Student: The target is a bacterial cysteine desulfurase: MDAPIYLDHNATTRPALEVVTAMTDCLEHGWGNPSSAHRLGAEAKVRLNIARAQVAALVGTAAARIVFTASATEANHMAILGALATRPDKRHVVTSMVEHPSSLMLFRHLESQGVRVTRLGVDAAGQLDLAELDMAICDDTALVSLMWANNETGILFPVADIAAIAQRRGVLFHCDAVQAAGRVTIDLSQLPIDLLTLSAHKLHGPKGVGALYLRKELALPPLVFGHQERGRRGGTENLAAIVGFGIAAQLAARAPAEHIPRIAALRDRLEAGLIRRLPETRITGAGAERLGNTSNLRFATVDAEIVLDRLDRAGVCVSGGSACAAGGTEPSPVLLAMGQSRAEALAALRFSLGRDTTAVDINRVLDLLPGIVRPLLGEAA

The starting design is a 65-residue minibinder: DDFPEAFSKFLRELYKEFLEKLMKPNGSDFYNDDDDDELDKYEDIFKKAIKLRDEFLDSYYKKKR

Predicted structure:
């Protein structure tokens, strides 16, 4: 069976050969406990801290600012719960309606415990209103928690402006950079962000490891108790995954400057080609600044589940914009927040290109989609 | 050597070299990473390790072209 055309990179990525190689070497040769006071432990600690420096370099900070976690979800939770714990007199959080589901679920939990949560809306282009952000911050606000880039739409929030507002207002700013790292330039030496969330498996690293950046003078209570990570996250380190994360971060940091524009050109080719072939094509966020690799689109209100199934049968892996619940399909809260109807949101497809996506891949998708979509448009007539 | 074998050998040599650089002269004490300030002292050493790995990758892929 031929390898599929993989266009679902915002969900997960294939670990790079360099990553797999380094992880295997670590399991085989670097199996000491970093905490141990002997040469095997010390060698493991060298692997650990080089990986920490690699992740730090990707985002323009120093190794000591990085705390490893088991996932970006854990890192997000550490940031949010930790910020509230360090600000016990403050019981308000400002976030958005379009955050990752794991953060939205945590905010619902916090509301049940008496924390007030302001969820900023977005416009039809998925963009935040900075004046609304500024007005939402009050004396009781402990934290602003906002993503850099949306995983469904690729739409970019104006993080530099958000950081400036939070800094001026004296409020901690946590940024979920899971989709942005390796896809936009991040330089924390130039941005007053207090907390930043990273994930390895979105940048060709392994699953099971994430990281939190903490500004130097910021201390958070741990979620997971122990002496590891300078007391910030307990448990014997998942060293092979951390090594893999470091390699993935290094590969992302050294990628050529033309790499991101090349991927964006392929995404634009897909969108333009679909519009020419299928005039019913509607691009979510077409006028907004977006990640170069992401296209969220629909064909009128043609059911995305049917299109996804037919693309999969043809060897093309894509995601829909719908949320799966037990026994049913629900429309994406992100697309609903942008003002789409239920039918429009359930029609959404997400194409997310990766570093190895080629023009041949895009041409194949352009060749396949009219035959899949046109019969379904006829049914709607 | 194919890439996995060559890279694995490079990594083991790199870690050994940098362990030796981080040990105190008497060989009985290892570098301290117990807090942020101690770890910050070694930032330049870690950056050198990253640079050597970049140079290996660049050199390997140039030879294989």
């Amino acid at each position: 069976m031929d390898a599929p055309i993989y266009l679902d990179h915002n969900a997960t990525t294939r670990p790079a050969l360099e990553v797999v190689t380094a992880m295997t070497d670590c399991l085989e040769h670097g199996w000491g406990n970093p905490s141990s006071a002997h040469r095997l432990g010390a060698e493991a600690k060298v692997r650990l801290n080089i990986a920490r420096a690699q992740v730090a370099a990707l985002v323009g900070t120093a190794a000591a600012r990085i705390v490893f976690t088991a996932s970006a979800t854990e890192a997000n939770h550490m940031a949010i719960l930790g910020a509230l714990a360090t600000r016990p007199d403050k019981r308000h959080v400002v976030t958005s309606m379009v955050e990752h589901p794991s953060s939205l679920m945590l905010f619902r939990h916090l509301e049940s415990q008496g924390v007030r949560v302001t969820r900023l809306g977005v416009d039809a282009a998925g963009q935040l209103d900075l004046a609304e952000l500024d007005m939402a911050i009050c004396d009781d606000t402990a934290l602003v928690s906002l993503m850099w880039a949306n995983n469904e739409t690729g739409i970019l929030f104006p993080v530099a402006d958000i950081a400036a507002i939070a800094q001026r207002r004296g409020v901690l700013f946590h940024c979920d950079a899971v989709q942005a790292a390796g896809r936009v330039t991040i330089d924390l030496s130039q941005l007053p962000i207090d907390l930043l969330t990273l994930s390895a498996h979105k940048l060709h690293g392994p699953k099971g490891v994430g990281a939190l950046y903490l500004r130097k003078e910021l201390a958070l209570p741990p979620l997971v108790f122990g002496h590891q990570e300078r007391g910030r996250r307990g448990g014997t380190e998942n060293l092979a995954a951390i090594v893999g994360f470091g390699i993935a971060a290094q590969l992302a940091a050294r990628a050529p400057a033309e790499h991101i524009p090349r991927i964006a050109a392929l995404r634009d080719r897909l969108e333009a080609g679909l519009i020419r072939r299928l005039p019913e094509t509607r691009i979510t966020g077409a006028g907004a600044e977006r990640l170069g690799n992401t296209s969220n689109l629909r064909f009128a209100t043609v059911d995305a589940e049917i299109v996804l199934d037919r693309l999969d049968r043809a060897g093309v892996c894509v995601s829909g914009g719908s949320a799966c619940a037990a026994g049913g399909t629900e429309p994406s809260p992100v697309l609903l927040a942008m003002g789409q109807s239920r039918a429009e949101a359930l029609a959404a497809l997400r194409f997310s290109l990766g570093r190895d996506t080629t023009a041949v891949d895009i041409n194949r998708v352009l060749d396949l989609l009219p035959g899949i979509v046109r019969p379904l448009l006829g049914e709607a007539a | 050597d194919d890439f996995p074998e060559a890279f694995s050998k490079f990594l083991r040599e790199l870690y050994k070299e940098f362990l030796e650089k981080l040990m105190k002269p008497n060989g009985s004490d290892f570098y301290n990473d117990d807090d942020d300030d101690e770890l910050d002292k070694y930032e330049d050493i870690f950056k050198k390790a990253i640079k050597l790995r970049d140079e290996f990758l660049d050199s390997y892929y140039k030879k294989k072209r």

Where does it sit?

Tutor: Its first helix runs along target residues Glu18, Asp25 and Glu43, its loop crosses Lys45 and Asn49, and its second helix covers Ala53, between Arg230 and Arg254. All structures and binding changes here are computed by a model, not measured.

Student: What about alanine in place of binder Arg12 and lysine in place of Leu39?

Tutor: Arg12 salt-bridges target Asp25 and hydrogen-bonds to His29; Leu39 touches target Asn49, Ala64 and Arg230. The variant scores far below the start and cannot be placed reliably. Losing the bridge or putting lysine beside Arg230 could be responsible.

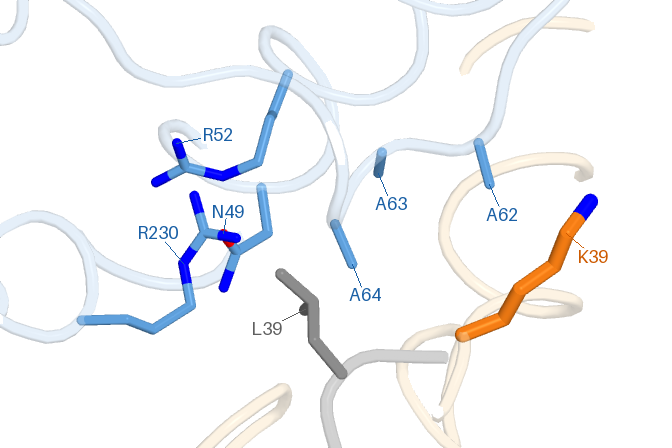
Lysine in place of Leu39, overlaid on the earlier pose near target Ala64 and Arg230, with the old side chain gray, the new orange and the target blue. Dashes in these pictures mark polar contacts in a single prediction; a bond that most other predictions lack is treated as absent in the text.

Student: And tyrosine in place of Phe46, with leucine in place of binder Ile50?

Tutor: Phe46 rests against target Asn49 and Ala53, and Ile50 against Ala53, Gln54 and Gln250. The pair is computed to be unfavorable. Both replacements keep those partners, although binder Tyr15 leaves target Glu43, so the contacts explain little.

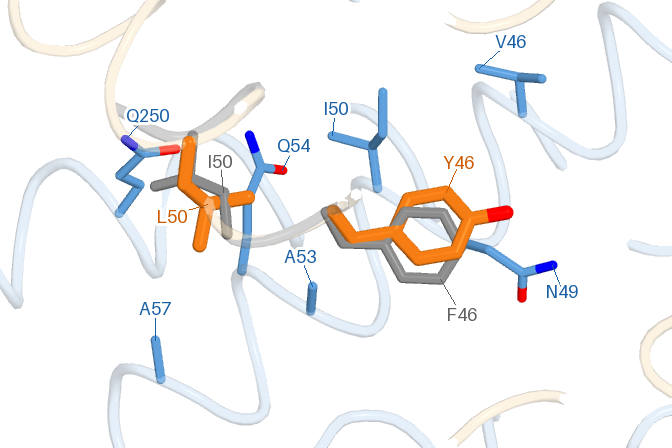
Tyrosine in place of Phe46 and leucine in place of binder Ile50, near target Asn49, Ala53 and Gln250.

Student: Methionine in place of Arg12 and phenylalanine in place of Tyr15?

Tutor: Arg12 pairs with target Asp25, while Tyr15 meets target Glu43, Arg47 and Ile50. By the model, this variant is far less likely to bind. Its position is uncertain too, suggesting that Arg12 matters, though neither variant isolates it.

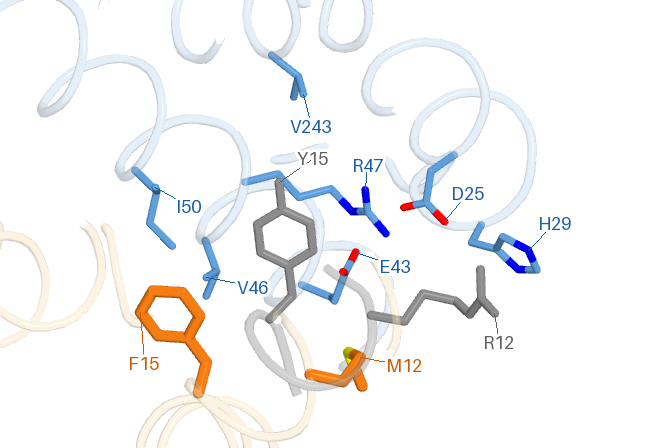
Methionine in place of Arg12 and phenylalanine in place of Tyr15, overlaid on the earlier pose near target Asp25 and Arg47.

Student: How about phenylalanine in place of Leu19 and lysine in place of Leu22?

Tutor: Leu19 contacts target Ala42, Glu43 and Val46; Leu22 grazes Val46. The result is inferior by the score. Phe19 meets target Arg39 and Ala42, and Lys22 finds no lasting partner. The ring may fit this spot poorly.

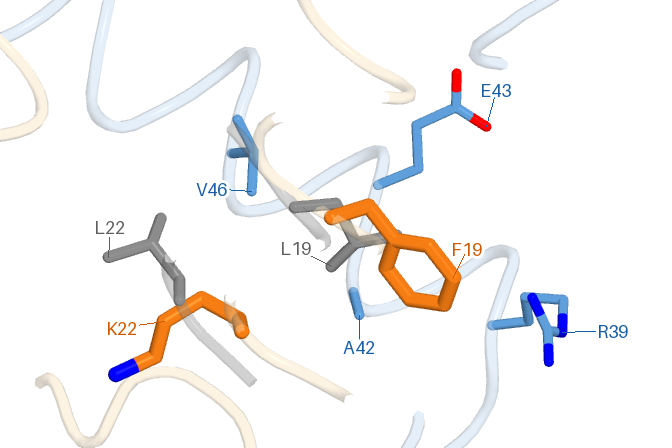
Phenylalanine in place of Leu19 and lysine in place of Leu22, near target Arg39, Ala42 and Val46.

Student: Threonine in place of Tyr15 and lysine in place of Leu19?

Tutor: Both original residues lean on target Glu43. This variant scores above the start and becomes the running best. Thr15 touches target Glu43 and Val46, while Lys19 keeps Ala42 and salt-bridges Glu43. Matching that negative charge plausibly helps, but the substitutions' shares cannot be separated.

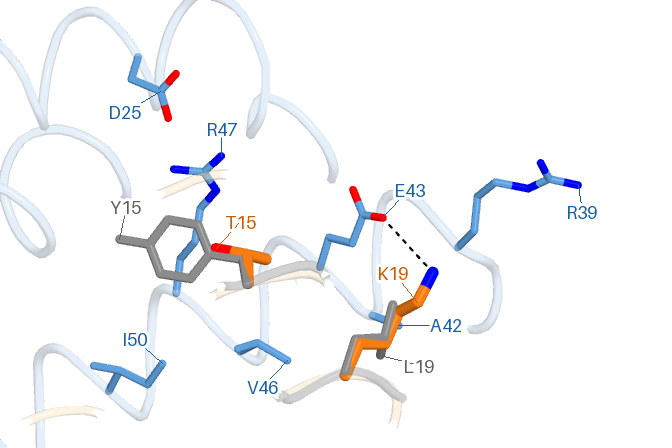
Threonine in place of Tyr15 and lysine in place of Leu19, near target Ala42, Glu43 and Val46.

Student: From there, leucine in place of both Asp35 and Asp37?

Tutor: They brush target Arg230 and Lys216, respectively. The change is computed to be strongly unfavorable. Leu35 skims target Lys45 and Asn49, Leu37 meets Arg230, and binder Tyr31 loses hydrogen bonds. Acids probably suit this positively charged neighborhood better.

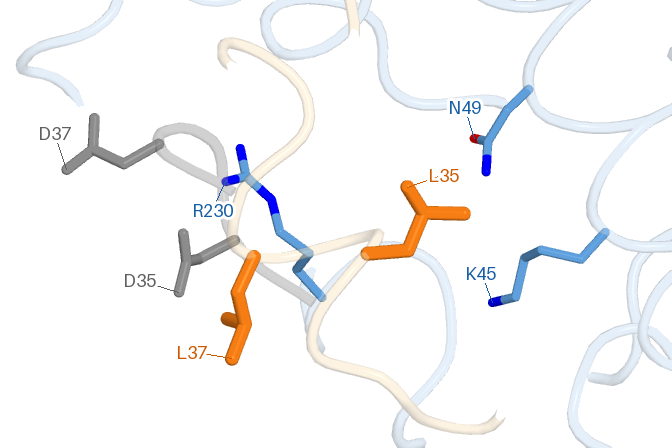
Leucine in place of Asp35 and Asp37, near target Lys45 and Arg230, with the old binder overlaid on the new pose.

Student: Alanine in place of Phe3 and asparagine in place of Tyr31?

Tutor: Phe3 covers target Leu17 and Glu18; Tyr31 hydrogen-bonds to target Lys45 and Asn49. The variant scores below the running best. Ala3 makes no stable contact and Asn31 scarcely reaches Lys45, so either missing ring could account for it.

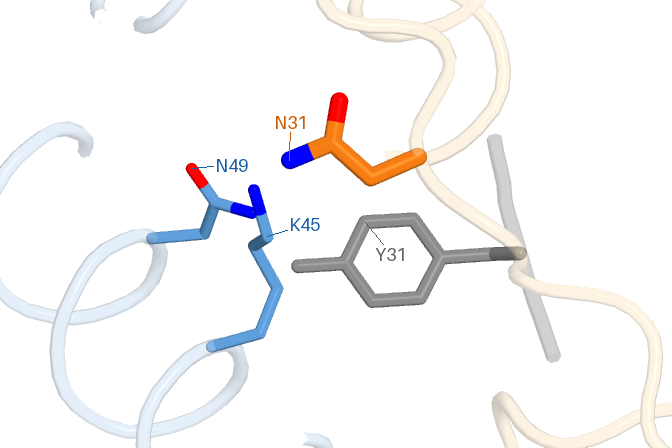
Asparagine in place of Tyr31, near target Lys45 and Asn49, with the old binder overlaid on the new pose.

Student: What of histidine in place of Leu22 and phenylalanine in place of Tyr31?

Tutor: Leu22 lies at the edge of target Val46, and Tyr31 bonds to Lys45 and Asn49. The model finds this variant less likely to bind. His22 has no regular partner; Phe31 touches Lys45 and Asn49 without the hydrogen bonds, hinting that tyrosine's hydroxyl helps seat the loop.

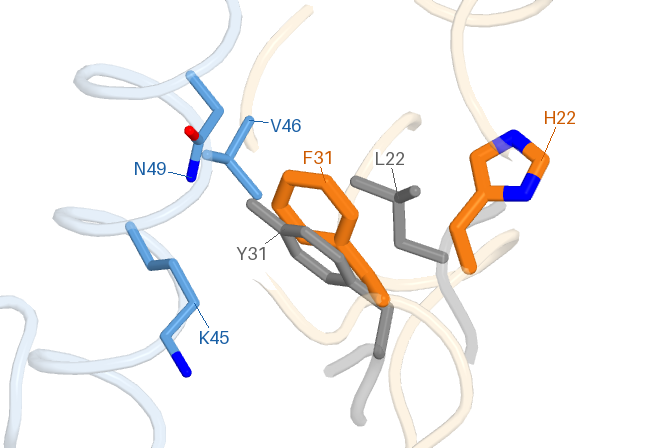
Histidine in place of Leu22 and phenylalanine in place of Tyr31, near target Lys45, Val46 and Asn49.

Student: Leucine in place of Phe46 and alanine in place of Lys62?

Tutor: Phe46 sits on target Asn49 and Ala53, whereas Lys62 has no consistent contact. The pair is far inferior by the score. Leu46 adds target Ile50 and the new alanine stays unengaged, but binder Phe30 loses target Ala42 and Val46. A shifted loop may be the cost.

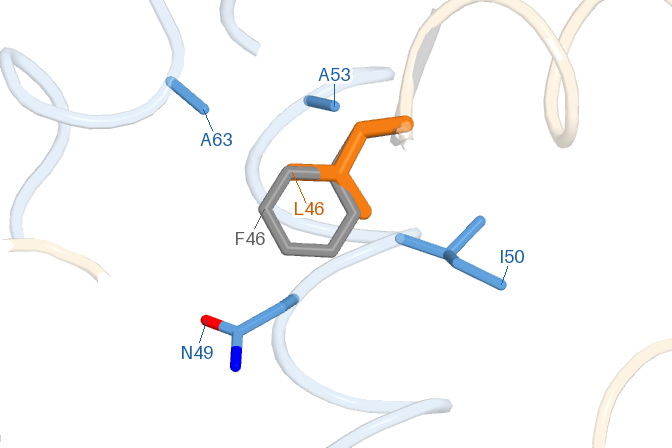
Leucine in place of Phe46, near target Asn49, Ile50 and Ala53.

Student: Phenylalanine in place of Leu11 and histidine in place of Thr15?

Tutor: Leu11 touches target Ala22, and Thr15 touches Glu43 and Val46. This scores far below the running best. Phe11 moves to target Arg47 and His15 keeps threonine's partners, but binder Lys19 loses its salt bridge. The added bulk may displace the helix.

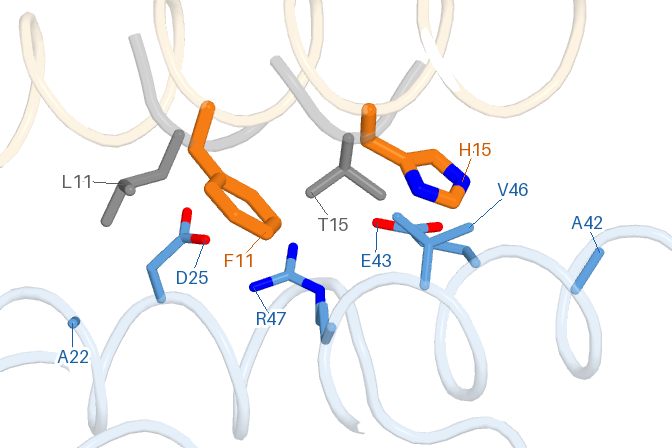
Phenylalanine in place of Leu11 and histidine in place of Thr15, near target Ala22, Glu43 and Arg47.

Student: Isoleucine in place of Phe30 and arginine in place of Asp40?

Tutor: Phe30 lies across target Ala42, Lys45 and Val46; Asp40 salt-bridges target Arg65 and Lys216. Together the substitutions are computed to be highly unfavorable. Ile30 only grazes target Asn49, and Arg40 brings positive charge near Lys216. Repulsion and lost packing probably both contribute.

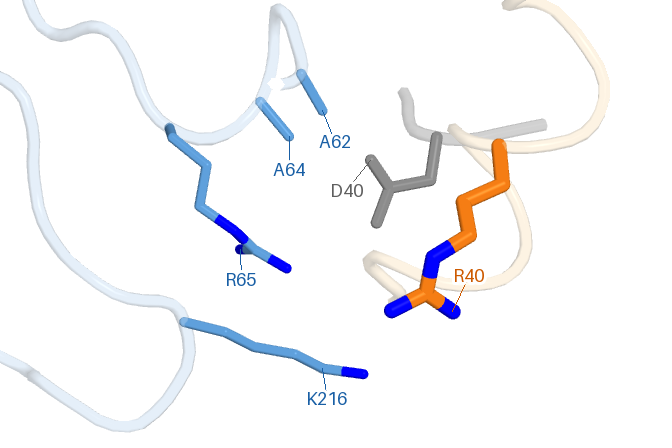
Arginine in place of Asp40, near target Arg65 and Lys216.

Student: Valine in place of Ser8 and asparagine in place of Phe46?

Tutor: Ser8 meets target Asp25, and Phe46 meets Asn49 and Ala53. Binding is much less likely, by the model. Val8 keeps Asp25, Asn46 retains only Ala53, and binder Phe30 loses packing. Phe46 may help position the loop, though it never changes alone.

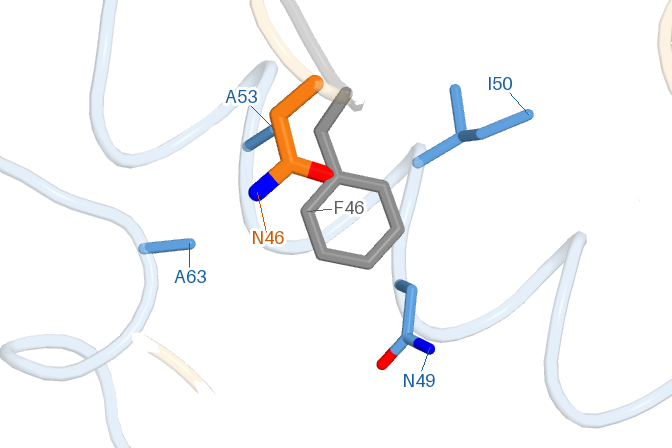
Asparagine in place of Phe46, near target Asn49 and Ala53.

Student: Isoleucine in place of Arg53 and asparagine in place of Asp54?

Tutor: Arg53 hydrogen-bonds to target Gln54 and Gln250 and touches Ile247; Asp54 bonds to Gln250 and salt-bridges target Arg254. The variant is superior by the score and becomes the running best. Ile53 rests on Gln250, as does binder Ile50 again, while Asn54 hydrogen-bonds to Gln250 and Arg254. This arrangement apparently outweighs the lost bridge, though neither substitution is tested alone.

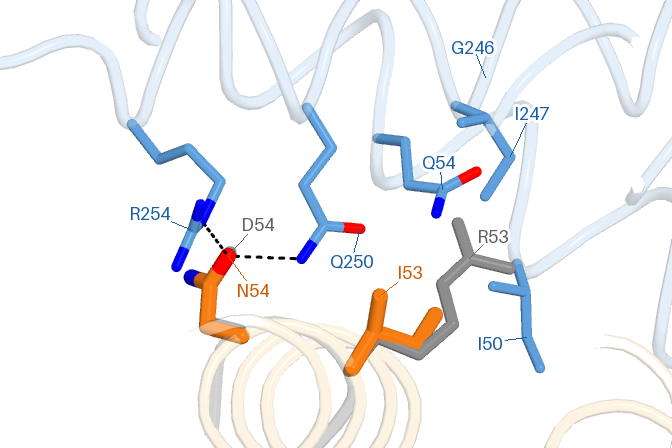
Isoleucine in place of Arg53 and asparagine in place of Asp54, near target Gln250 and Arg254.

Student: And tryptophan in place of both Asp36 and binder Glu43?

Tutor: Asp36 salt-bridges target Arg230 and Arg232, and Glu43 hydrogen-bonds to the backbone of target Ala63. The variant scores below the running best. Trp36 spreads over target Ala64, Arg65, Lys216 and Glu217, and Trp43 over Asn49, Arg52, Ala63 and Ala64. Broader contact seemingly cannot repay the lost polar pairings.

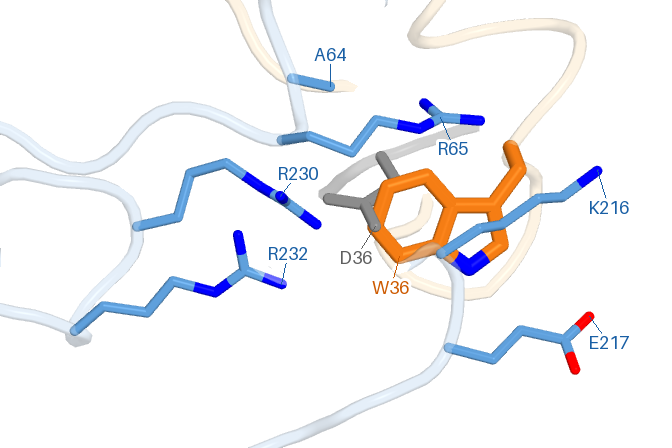
Tryptophan in place of Asp36, near target Arg65, Lys216 and Arg230, with the old binder overlaid on the new pose.

Student: Which design is best overall?

Tutor: The one carrying Thr15, Lys19, Ile53 and Asn54, which scores above the start and has a confidently predicted interface: DDFPEAFSKFLRELTKEFKEKLMKPNGSDFYNDDDDDELDKYEDIFKKAIKLINEFLDSYYKKKR

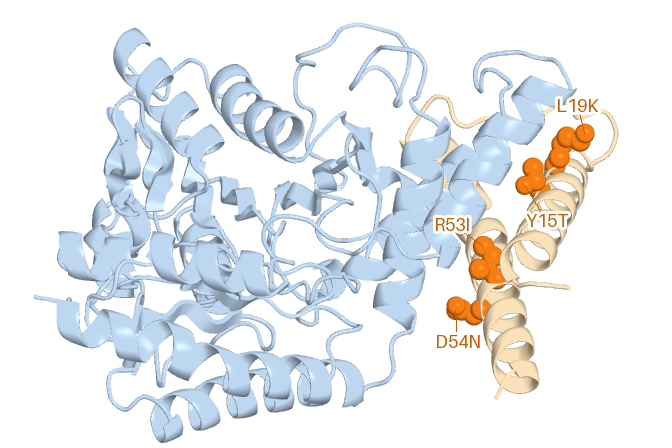
The whole final complex, with the target pale blue, the binder pale orange and side chains that differ from the start as orange spheres.

Student: So what does this target want from a binder?

Tutor: On the binder's first helix, the predictions favor positive side chains facing acids, Arg12 at target Asp25 and Lys19 at target Glu43, with a compact threonine at 15 and hydrophobic Phe3 and Leu11. In the loop, they favor aromatic Phe30 and hydrogen-bonding Tyr31.

On the second helix, they favor acids at 36 and 40 facing the target's basic patch, phenylalanine at 46 over target Ala53, and nonpolar Ile53 with polar Asn54 near target Gln250.

They disfavor positive charge at binder positions 39 and 40, hydrophobic replacements for the acids around 36, and extra bulk at 11 and 15 together. Because every variant pairs two substitutions, each preference for a single position remains an inference.